The starting design was a 119-residue nanobody directed at a DUF427 domain-containing protein from Burkholderiaceae. All structures and effects on binding described here were computed rather than measured.

Target sequence: MSDASTSEQKPGGHTIVIHENSHRVRVIHGGVTMADTQAALTLCETGLPDVVYFPREHVNMARLERSTHSSHCPFKGDASYFHLRTEDGLIENAVWSYEAPFEQVGQIKGYLAFYTSRVDRIDQTS

Starting nanobody: QVQLQESGGGLVQAGGSLRLSCAASGSIDRFNIMGWYRQAPGKEREFVAAITINGGTKYRDSVKGRFTISRDNAKNTVYLQMNSLKPEDTAVYYCAAQDRLTGGPHEYWGQGTQVTVSS

Co-folded model of the target and the binder:
Amino acid sequence: MSDASTSEQKPGGHTIVIHENSHRVRVIHGGVTMADTQAALTLCETGLPDVVYFPREHVNMARLERSTHSSHCPFKGDASYFHLRTEDGLIENAVWSYEAPFEQVGQIKGYLAFYTSRVDRIDQTS
Amino acid sequence: QVQLQESGGGLVQAGGSLRLSCAASGSIDRFNIMGWYRQAPGKEREFVAAITINGGTKYRDSVKGRFTISRDNAKNTVYLQMNSLKPEDTAVYYCAAQDRLTGGPHEYWGQGTQVTVSS
């Protein structure tokens, strides 16, 4: 008689939803605007705070330095990172991007997201 | 400060089993997704299995049906039961966790535990 104990290996309860965010969203650090867009995406993922993803063309890319750090999300794919340049030096790995995300989250391809703990603030206004 | 500590690695013959454990400092409720990765010599680190805070699981295709990930929130521990082991499963196995409070990608890794499957 076969043992069917593998039934708990199926995915459960993990949802990612991406919404267009037409509010003006800005990332501010050290008095400098690092990003400013009305075309952000808000990614809502089970168990996580919502994350704002910025179109790359609306990010101050001159303040970003490509990192060799990477990570993997089983549901989004491989993340690559950027350091944030400030007058006081680099804030390491403050920004991430999914350059080749899995199909289910393809909308965030090439968008940039900022760790809220590594910048002064992320403002959302209408 | 978050620390992840793996245990349970070792030498086992093909067809055998091992159970890996990953103990976290502090409350495991801090982590939304925990998982296992592995790296064989000369190869890139690869995903093995993940479990979410709600109990959902995902596996690398080559281990489906052989490996089972589970999570014990009361013990702050994630387990990887590895059955029907093959020589190609030989690698250093790393525990990884995503901090659900920051919303960013996985930033926490263990030091790794060696698994060696002899033919």

Numbering runs sequentially along each chain, without an antibody scheme. The nanobody gathered I33, F47, A50, T52 and K58 around the target's P74–F75 loop, while its framework residue Y37 hydrogen-bonded to the backbone of target H72. In CDR1, N32 met the target's T46–L48 loop. From CDR3, Q98 touched target L48, P105 rested on target A79, Y81 and W96, and E107 hydrogen-bonded to target Y115.

## Variant 1: N54V/R100L

N54 in CDR2 had grazed target G13 and T46, and R100 in CDR3 had brushed target G47, L48 and P49. Replacing both gave a large predicted gain, and the pair was carried forward. In a shifted pose, V54 lay against target G13, H14 and T46, L100 met target L48, and binder G103 formed a backbone hydrogen bond with target T116. Nonpolar side chains probably suited these loops, though neither mutation was tested alone.

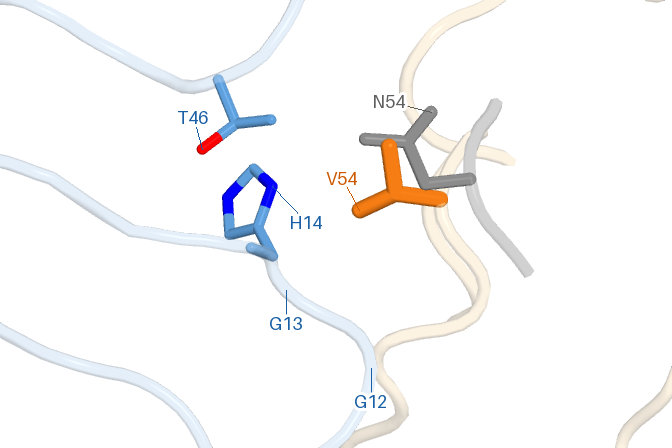
N54V, with the old side chain in gray, the new one in orange, and target G12, G13, H14 and T46 in blue. Throughout, dashed lines are the polar contacts of just the one model drawn; the discussion ignores those that don't recur across predictions.

## Variant 2: N32Y/G55V

N32 had rested on target L48, while G55 in CDR2 had skimmed target P11 and G12. The pair was expected to hurt badly. Y32 reached target E45 as well as L48, but V55 found little to touch, and target H72 lost contacts with binder Y37 and F47. The added bulk may have disturbed the seating of the framework.

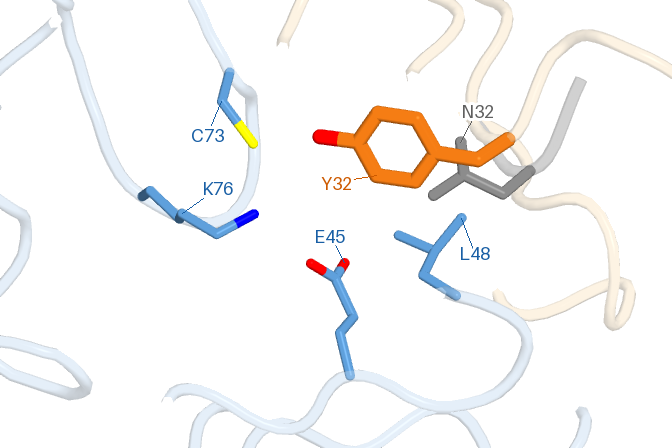
N32Y beside target E45, L48, C73 and K76.

## Variant 3: G103I

G103 in CDR3 had been bonded to target T116, backbone to backbone. Isoleucine here brought a large predicted loss. It contacted target P49 and V51, but the T116 bond vanished, along with contacts made by binder V54, Q98 and L100. The loop probably depended on glycine's small size or backbone freedom.

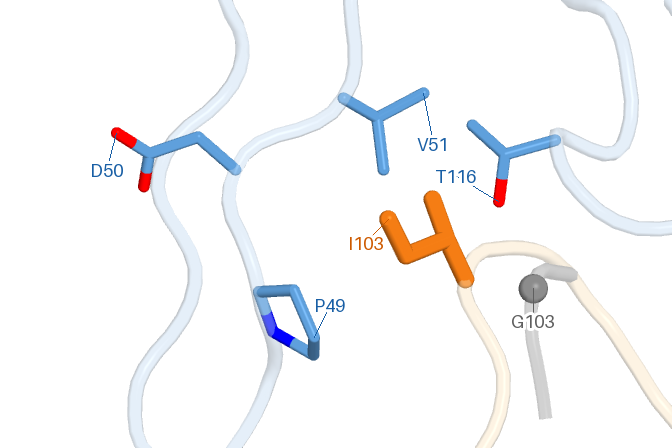
G103I with target P49, D50, V51 and T116.

## Variant 4: G104F/P105V

In CDR3, G104 had lightly touched target W96 and Y115, while P105 had pressed against both. The substitutions were predicted to be very harmful. The pose moved, F104 took over the backbone hydrogen bond from P105 to target Y115, and V105 merely grazed target Y81. Losing proline's fit against the aromatic rings could explain the result, as could losing a flexible glycine.

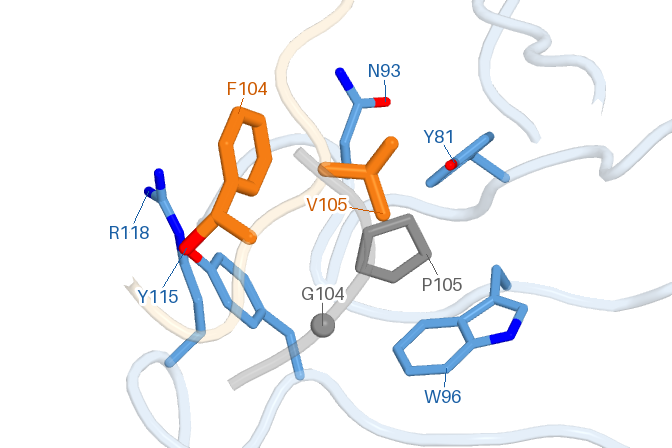
G104F/P105V near target Y81, W96 and Y115.

## Variant 5: K58Y/G104F

K58 in CDR2 had lain along target P74 and F75, hydrogen-bonding to the P74 backbone, and G104 had sat at the edge of target W96 and Y115. The predicted loss was large. The complex could not be modelled with confidence, so no contacts explained it, although G104F had now appeared in two poorly ranked variants.

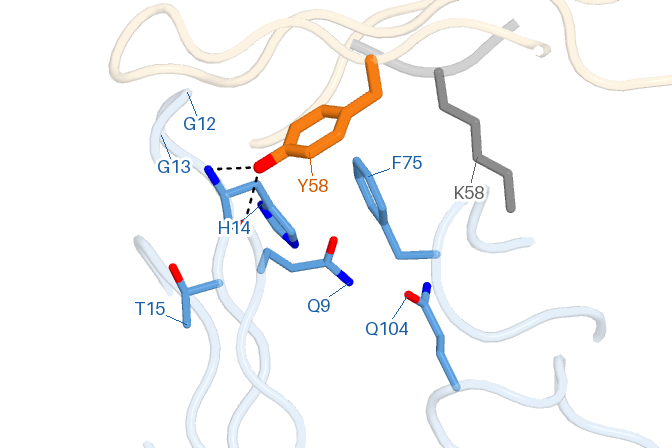
K58Y with target residues including G13, H14 and F75.

## Variant 6: T52S/E107N

T52 in CDR2 had contacted target H14 and F75, and E107 had touched target S71 and bonded to the H72 backbone. The pair was predicted to be harmless but offered no advantage, and it was not kept. S52 gave up F75 and added a hydrogen bond to H14. N107 reproduced the glutamate's contacts, suggesting that a negative charge was unnecessary there.

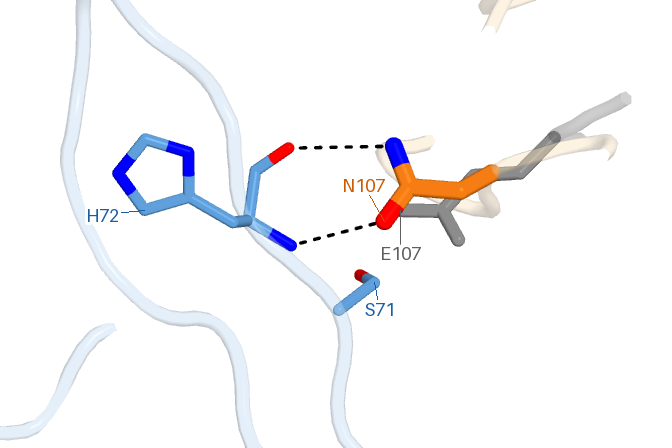
E107N beside target S71 and H72.

## Variant 7: G103W/G104Y

G103 had supplied the backbone bond to target T116, and G104 had brushed target W96 and Y115. Two aromatic replacements were expected to hurt severely. No reliable pose emerged, but large rings plausibly could not fit where CDR3 ran close to the target.

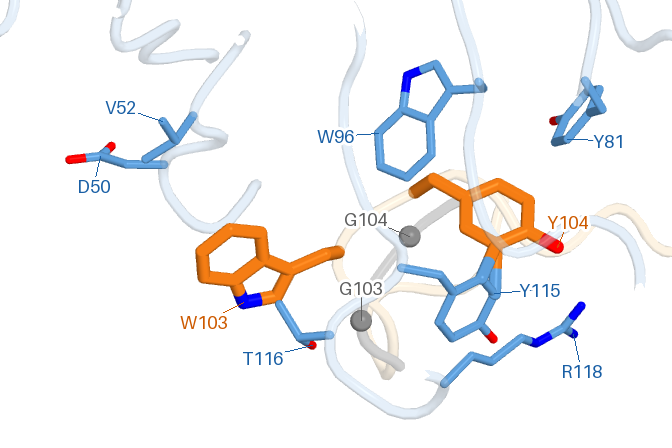
G103W/G104Y near target D50, W96, Y115 and T116.

## Variant 8: I33V/T52D

I33 in CDR1 had leaned on target P74 and F75, and T52 on target H14 and F75. A large predicted loss followed. V33 kept both partners and D52 hydrogen-bonded to H14, but the pose shifted and binder V54 left target G13 and H14. Serine had made the same contacts as D52 without evident cost, so the aspartate's charge or the shorter side chain at 33 may have been responsible.

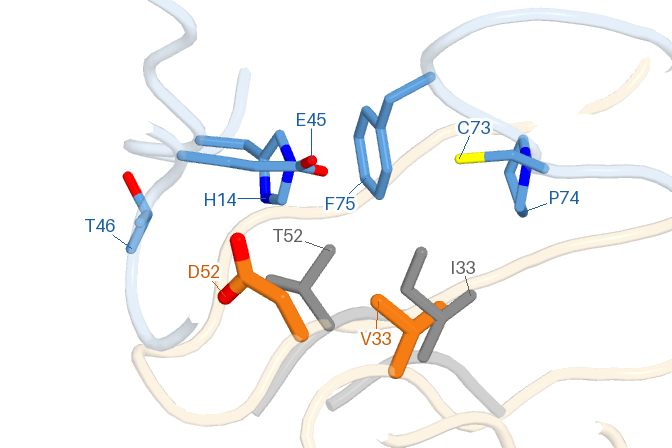
I33V/T52D with target H14, P74 and F75.

## Variant 9: L101I/E107K

L101 in CDR3 had made no lasting contact, whereas E107 had engaged target S71 and H72. This combination was predicted to be harmful. I101 also found no partner, and K107 kept the H72 backbone bond but left S71. The bond from binder G103 to target T116 disappeared too, so either mutation may have altered the loop's shape.

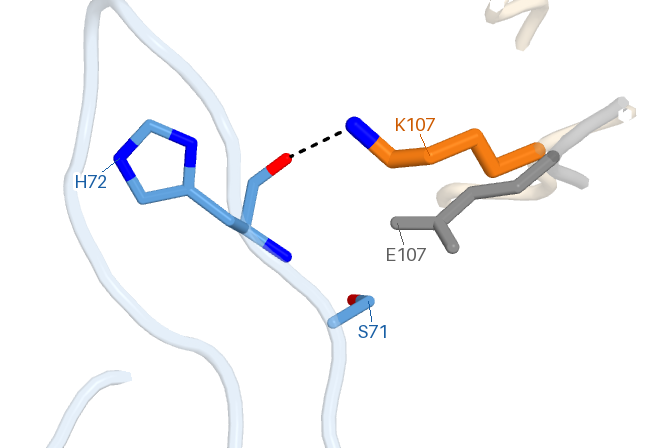
E107K next to target S71 and H72.

## Variant 10: A50M/E107W

A50 in CDR2 had sat against target P74, and E107 against target S71 and H72. Enlarging both produced a large predicted loss. With no trustworthy pose to inspect, crowding around target H72 and P74 remained only a possible cause.

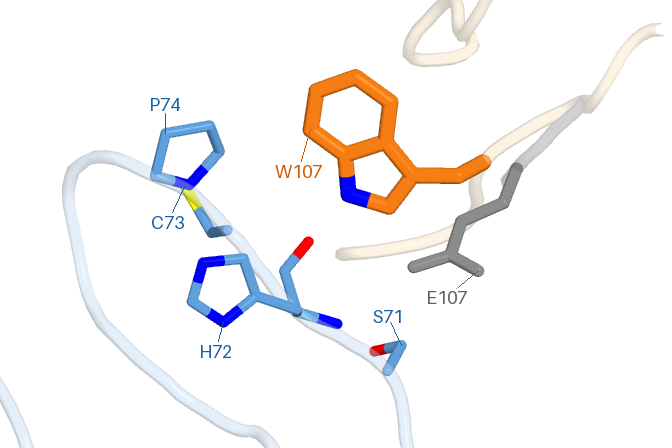
E107W with target S71, H72, C73 and P74.

## Variant 11: N32H/E107L

N32 had touched target L48, and E107 had met target S71 and the H72 backbone. These mutations were expected to help, and the variant became the best design so far. H32 added a hydrogen bond to target E45, while L107 only grazed H72. As the pose shifted, binder T102 reached target Y115, and binder P105 gained target A79 and a backbone bond to S71. The benefit may have come from this reseating of CDR3.

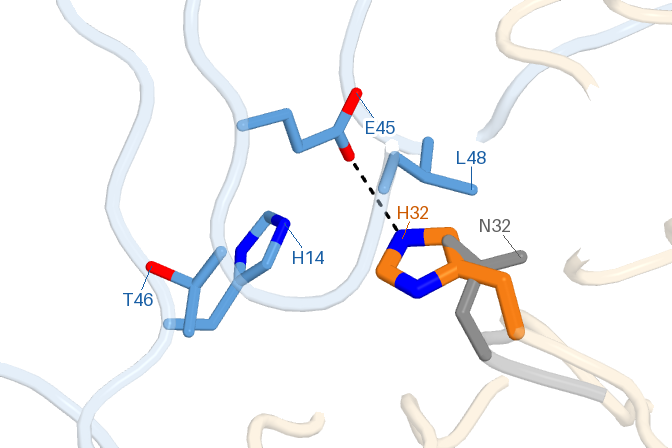
N32H among target H14, E45, T46 and L48.

## Variant 12: H32N

H32 had bonded to target E45 and rested on target L48. Restoring asparagine was predicted to make little difference, and histidine was retained. N32 kept only the L48 contact. The E45 bond therefore seemed dispensable, which pointed to E107L as the likelier source of the preceding gain.

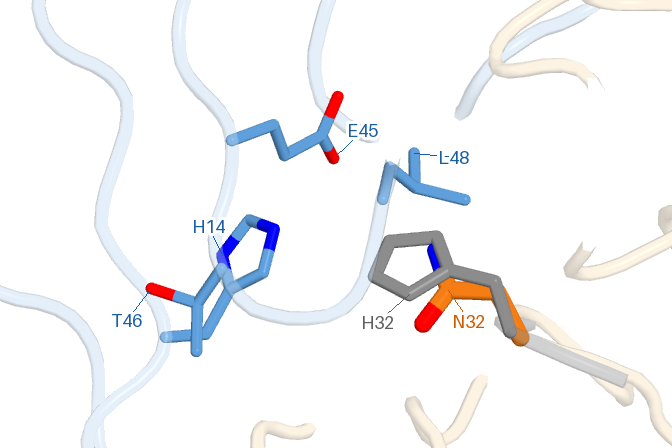
H32N among target H14, E45, T46 and L48.

## Variant 13: L100R/L107D

In the best design so far, L100 had only skimmed target G47, L48 and P49, and L107 had grazed target H72. Introducing charges at both sites gave a predicted loss. R100 lay on L48 and D107 brushed target S71, but the pose moved and binder P105 lost target S71 and A79. Charged groups are costly to remove from water, which may have favored leucine at one or both sites.

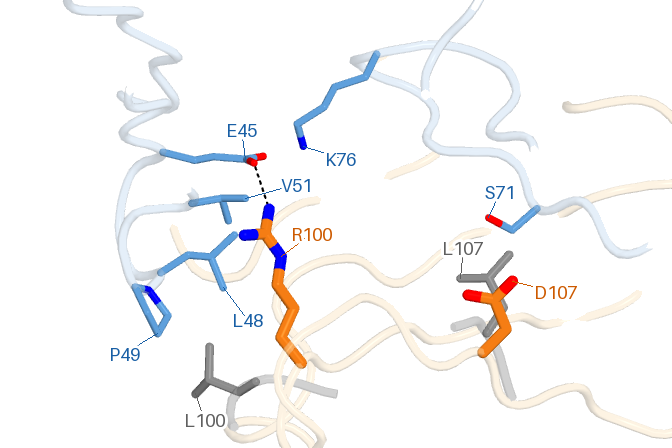
L100R/L107D near target L48, P49 and S71, with the old binder laid onto the new pose.

## Variant 14: T102V/G103H

T102 had rested on target Y115, and G103 had lightly touched target L48, P49, V51 and W96. The pair was predicted to be strongly harmful. V102 lost Y115, while H103 contacted target P49, V51 and T116 and bonded to the D50 backbone. As with G103I, extra contacts apparently could not make up for the glycine, although T102V may have contributed.

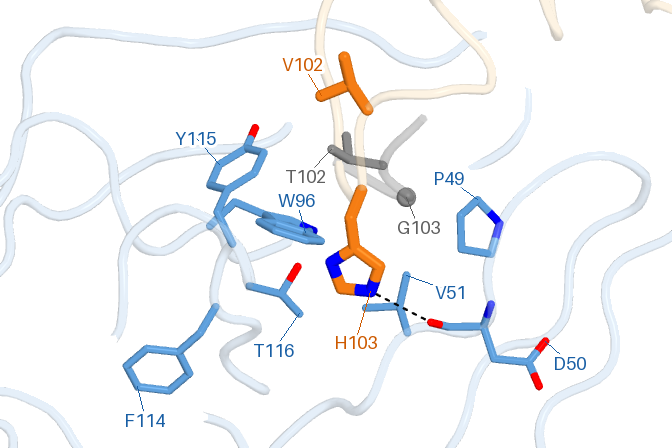
T102V/G103H with target P49, D50, V51, Y115 and T116.

## Variant 15: V54G/T102S

V54 had contacted target H14 and T46, and T102 had met target Y115. Trimming both was expected to be neutral, and neither mutation was kept. S102 still reached Y115, but G54 had no stable partner. New hydrogen bonds, from binder G56 to target G12 and from binder H106 to target H69, may have compensated.

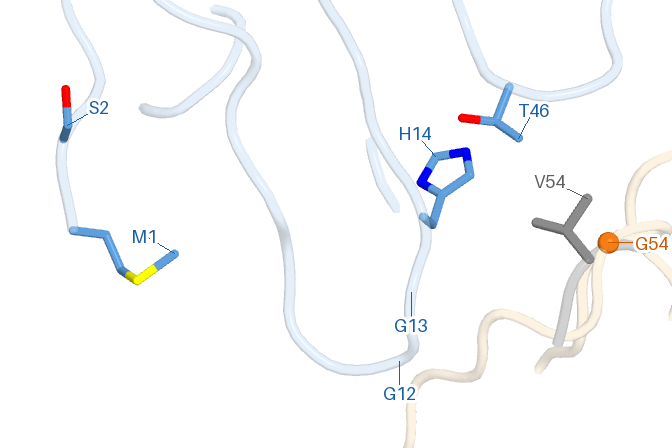
V54G near target G12, G13, H14 and T46.

## Variant 16: I33L

I33 had touched only target F75 in the best design so far. Leucine was predicted to be helpful and was carried forward. L33 covered both P74 and F75, although binder A50 lost its contact with P74. Leucine is the same size as isoleucine but branches farther from the backbone, which probably matched the two rings better.

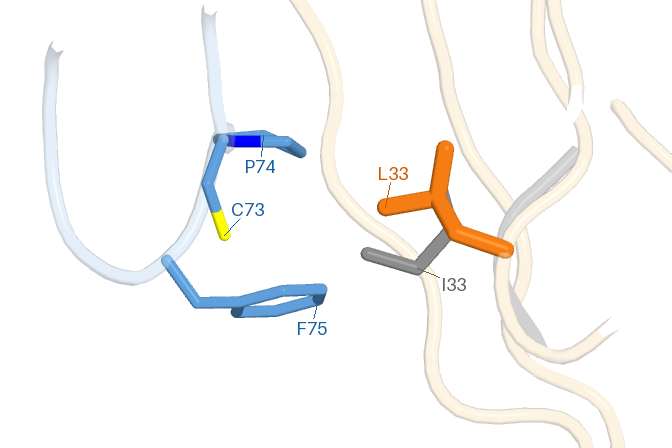
I33L against target C73, P74 and F75.

## Variant 17: H32P

H32 had hydrogen-bonded to target E45 and lain against target G47 and L48. Proline caused a large predicted loss. It kept G47 and L48 and lost the E45 bond, but asparagine had lost that bond harmlessly. The likelier cause was proline's constrained backbone and missing amide hydrogen, which could distort CDR1.

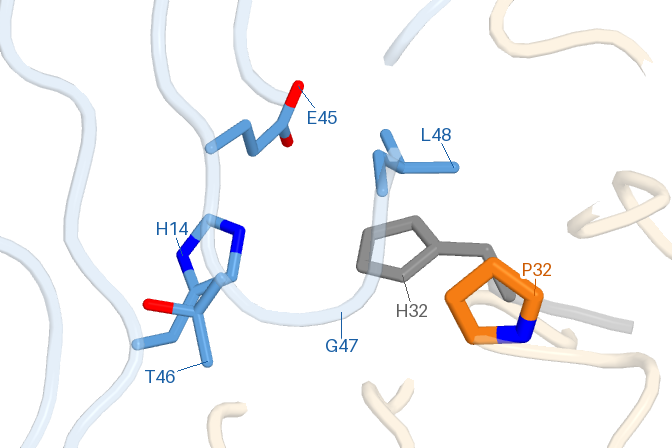
H32P beside target E45, T46, G47 and L48.

## Variant 18: G56Q/P105I

G56 in CDR2 had brushed target P11, G12 and H14, while P105 had sat on target A79 and W96 with a backbone bond to S71. The pair was expected to hurt greatly. The pose was too uncertain to explain why, though the result echoed the earlier variant lacking P105.

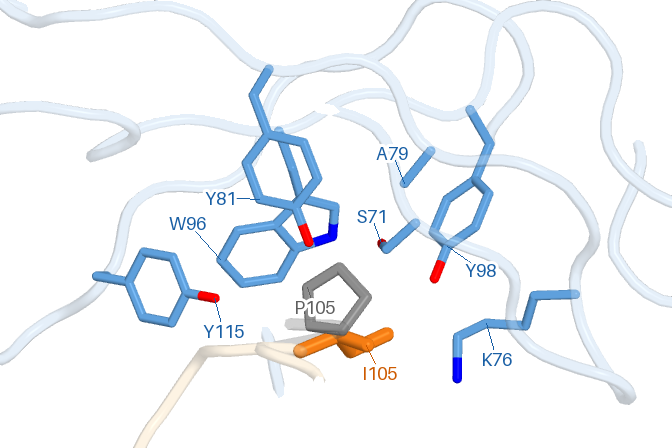
P105I with target S71, A79, Y81, W96 and Y115.

## The final design and what the target favors

The best design overall was variant 16, carrying N32H/I33L/N54V/R100L/E107L. It showed a large predicted gain over the start, and its interface was modelled with confidence.

Final nanobody: QVQLQESGGGLVQAGGSLRLSCAASGSIDRFHLMGWYRQAPGKEREFVAAITIVGGTKYRDSVKGRFTISRDNAKNTVYLQMNSLKPEDTAVYYCAAQDLLTGGPHLYWGQGTQVTVSS

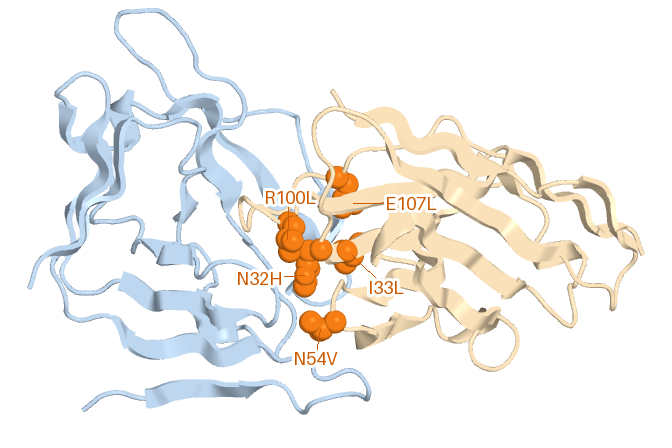
The final complex, with the target in pale blue, the binder in pale orange and the side chains that differ from the start as orange spheres.

The predictions favor a binder that fits closely around target H72, P74 and F75. Aromatic Y37 and F47, small A50 and T52, and the long side chain of K58 lined this patch, and leucine was preferred to isoleucine at binder position 33. CDR3 supplied a second contact area, with P105 on target A79 and W96, a small hydroxyl-bearing residue at 102 on target Y115, and H106 hydrogen-bonding to target H69, Y81 and Y115.

At the edges, the predictions lean toward leucine over charged residues at binder positions 100 and 107, though the evidence came from paired mutations. Position 32 accepted histidine or asparagine, and valine at 54 appeared replaceable.

They disfavor proline at 32 and bulk in place of G103, even when it adds contacts. Paired mutations also argue, less directly, against enlarging A50 or the glycines at 55, 56 and 104, replacing K58 or P105, and placing tyrosine at 32 or aspartate at 52.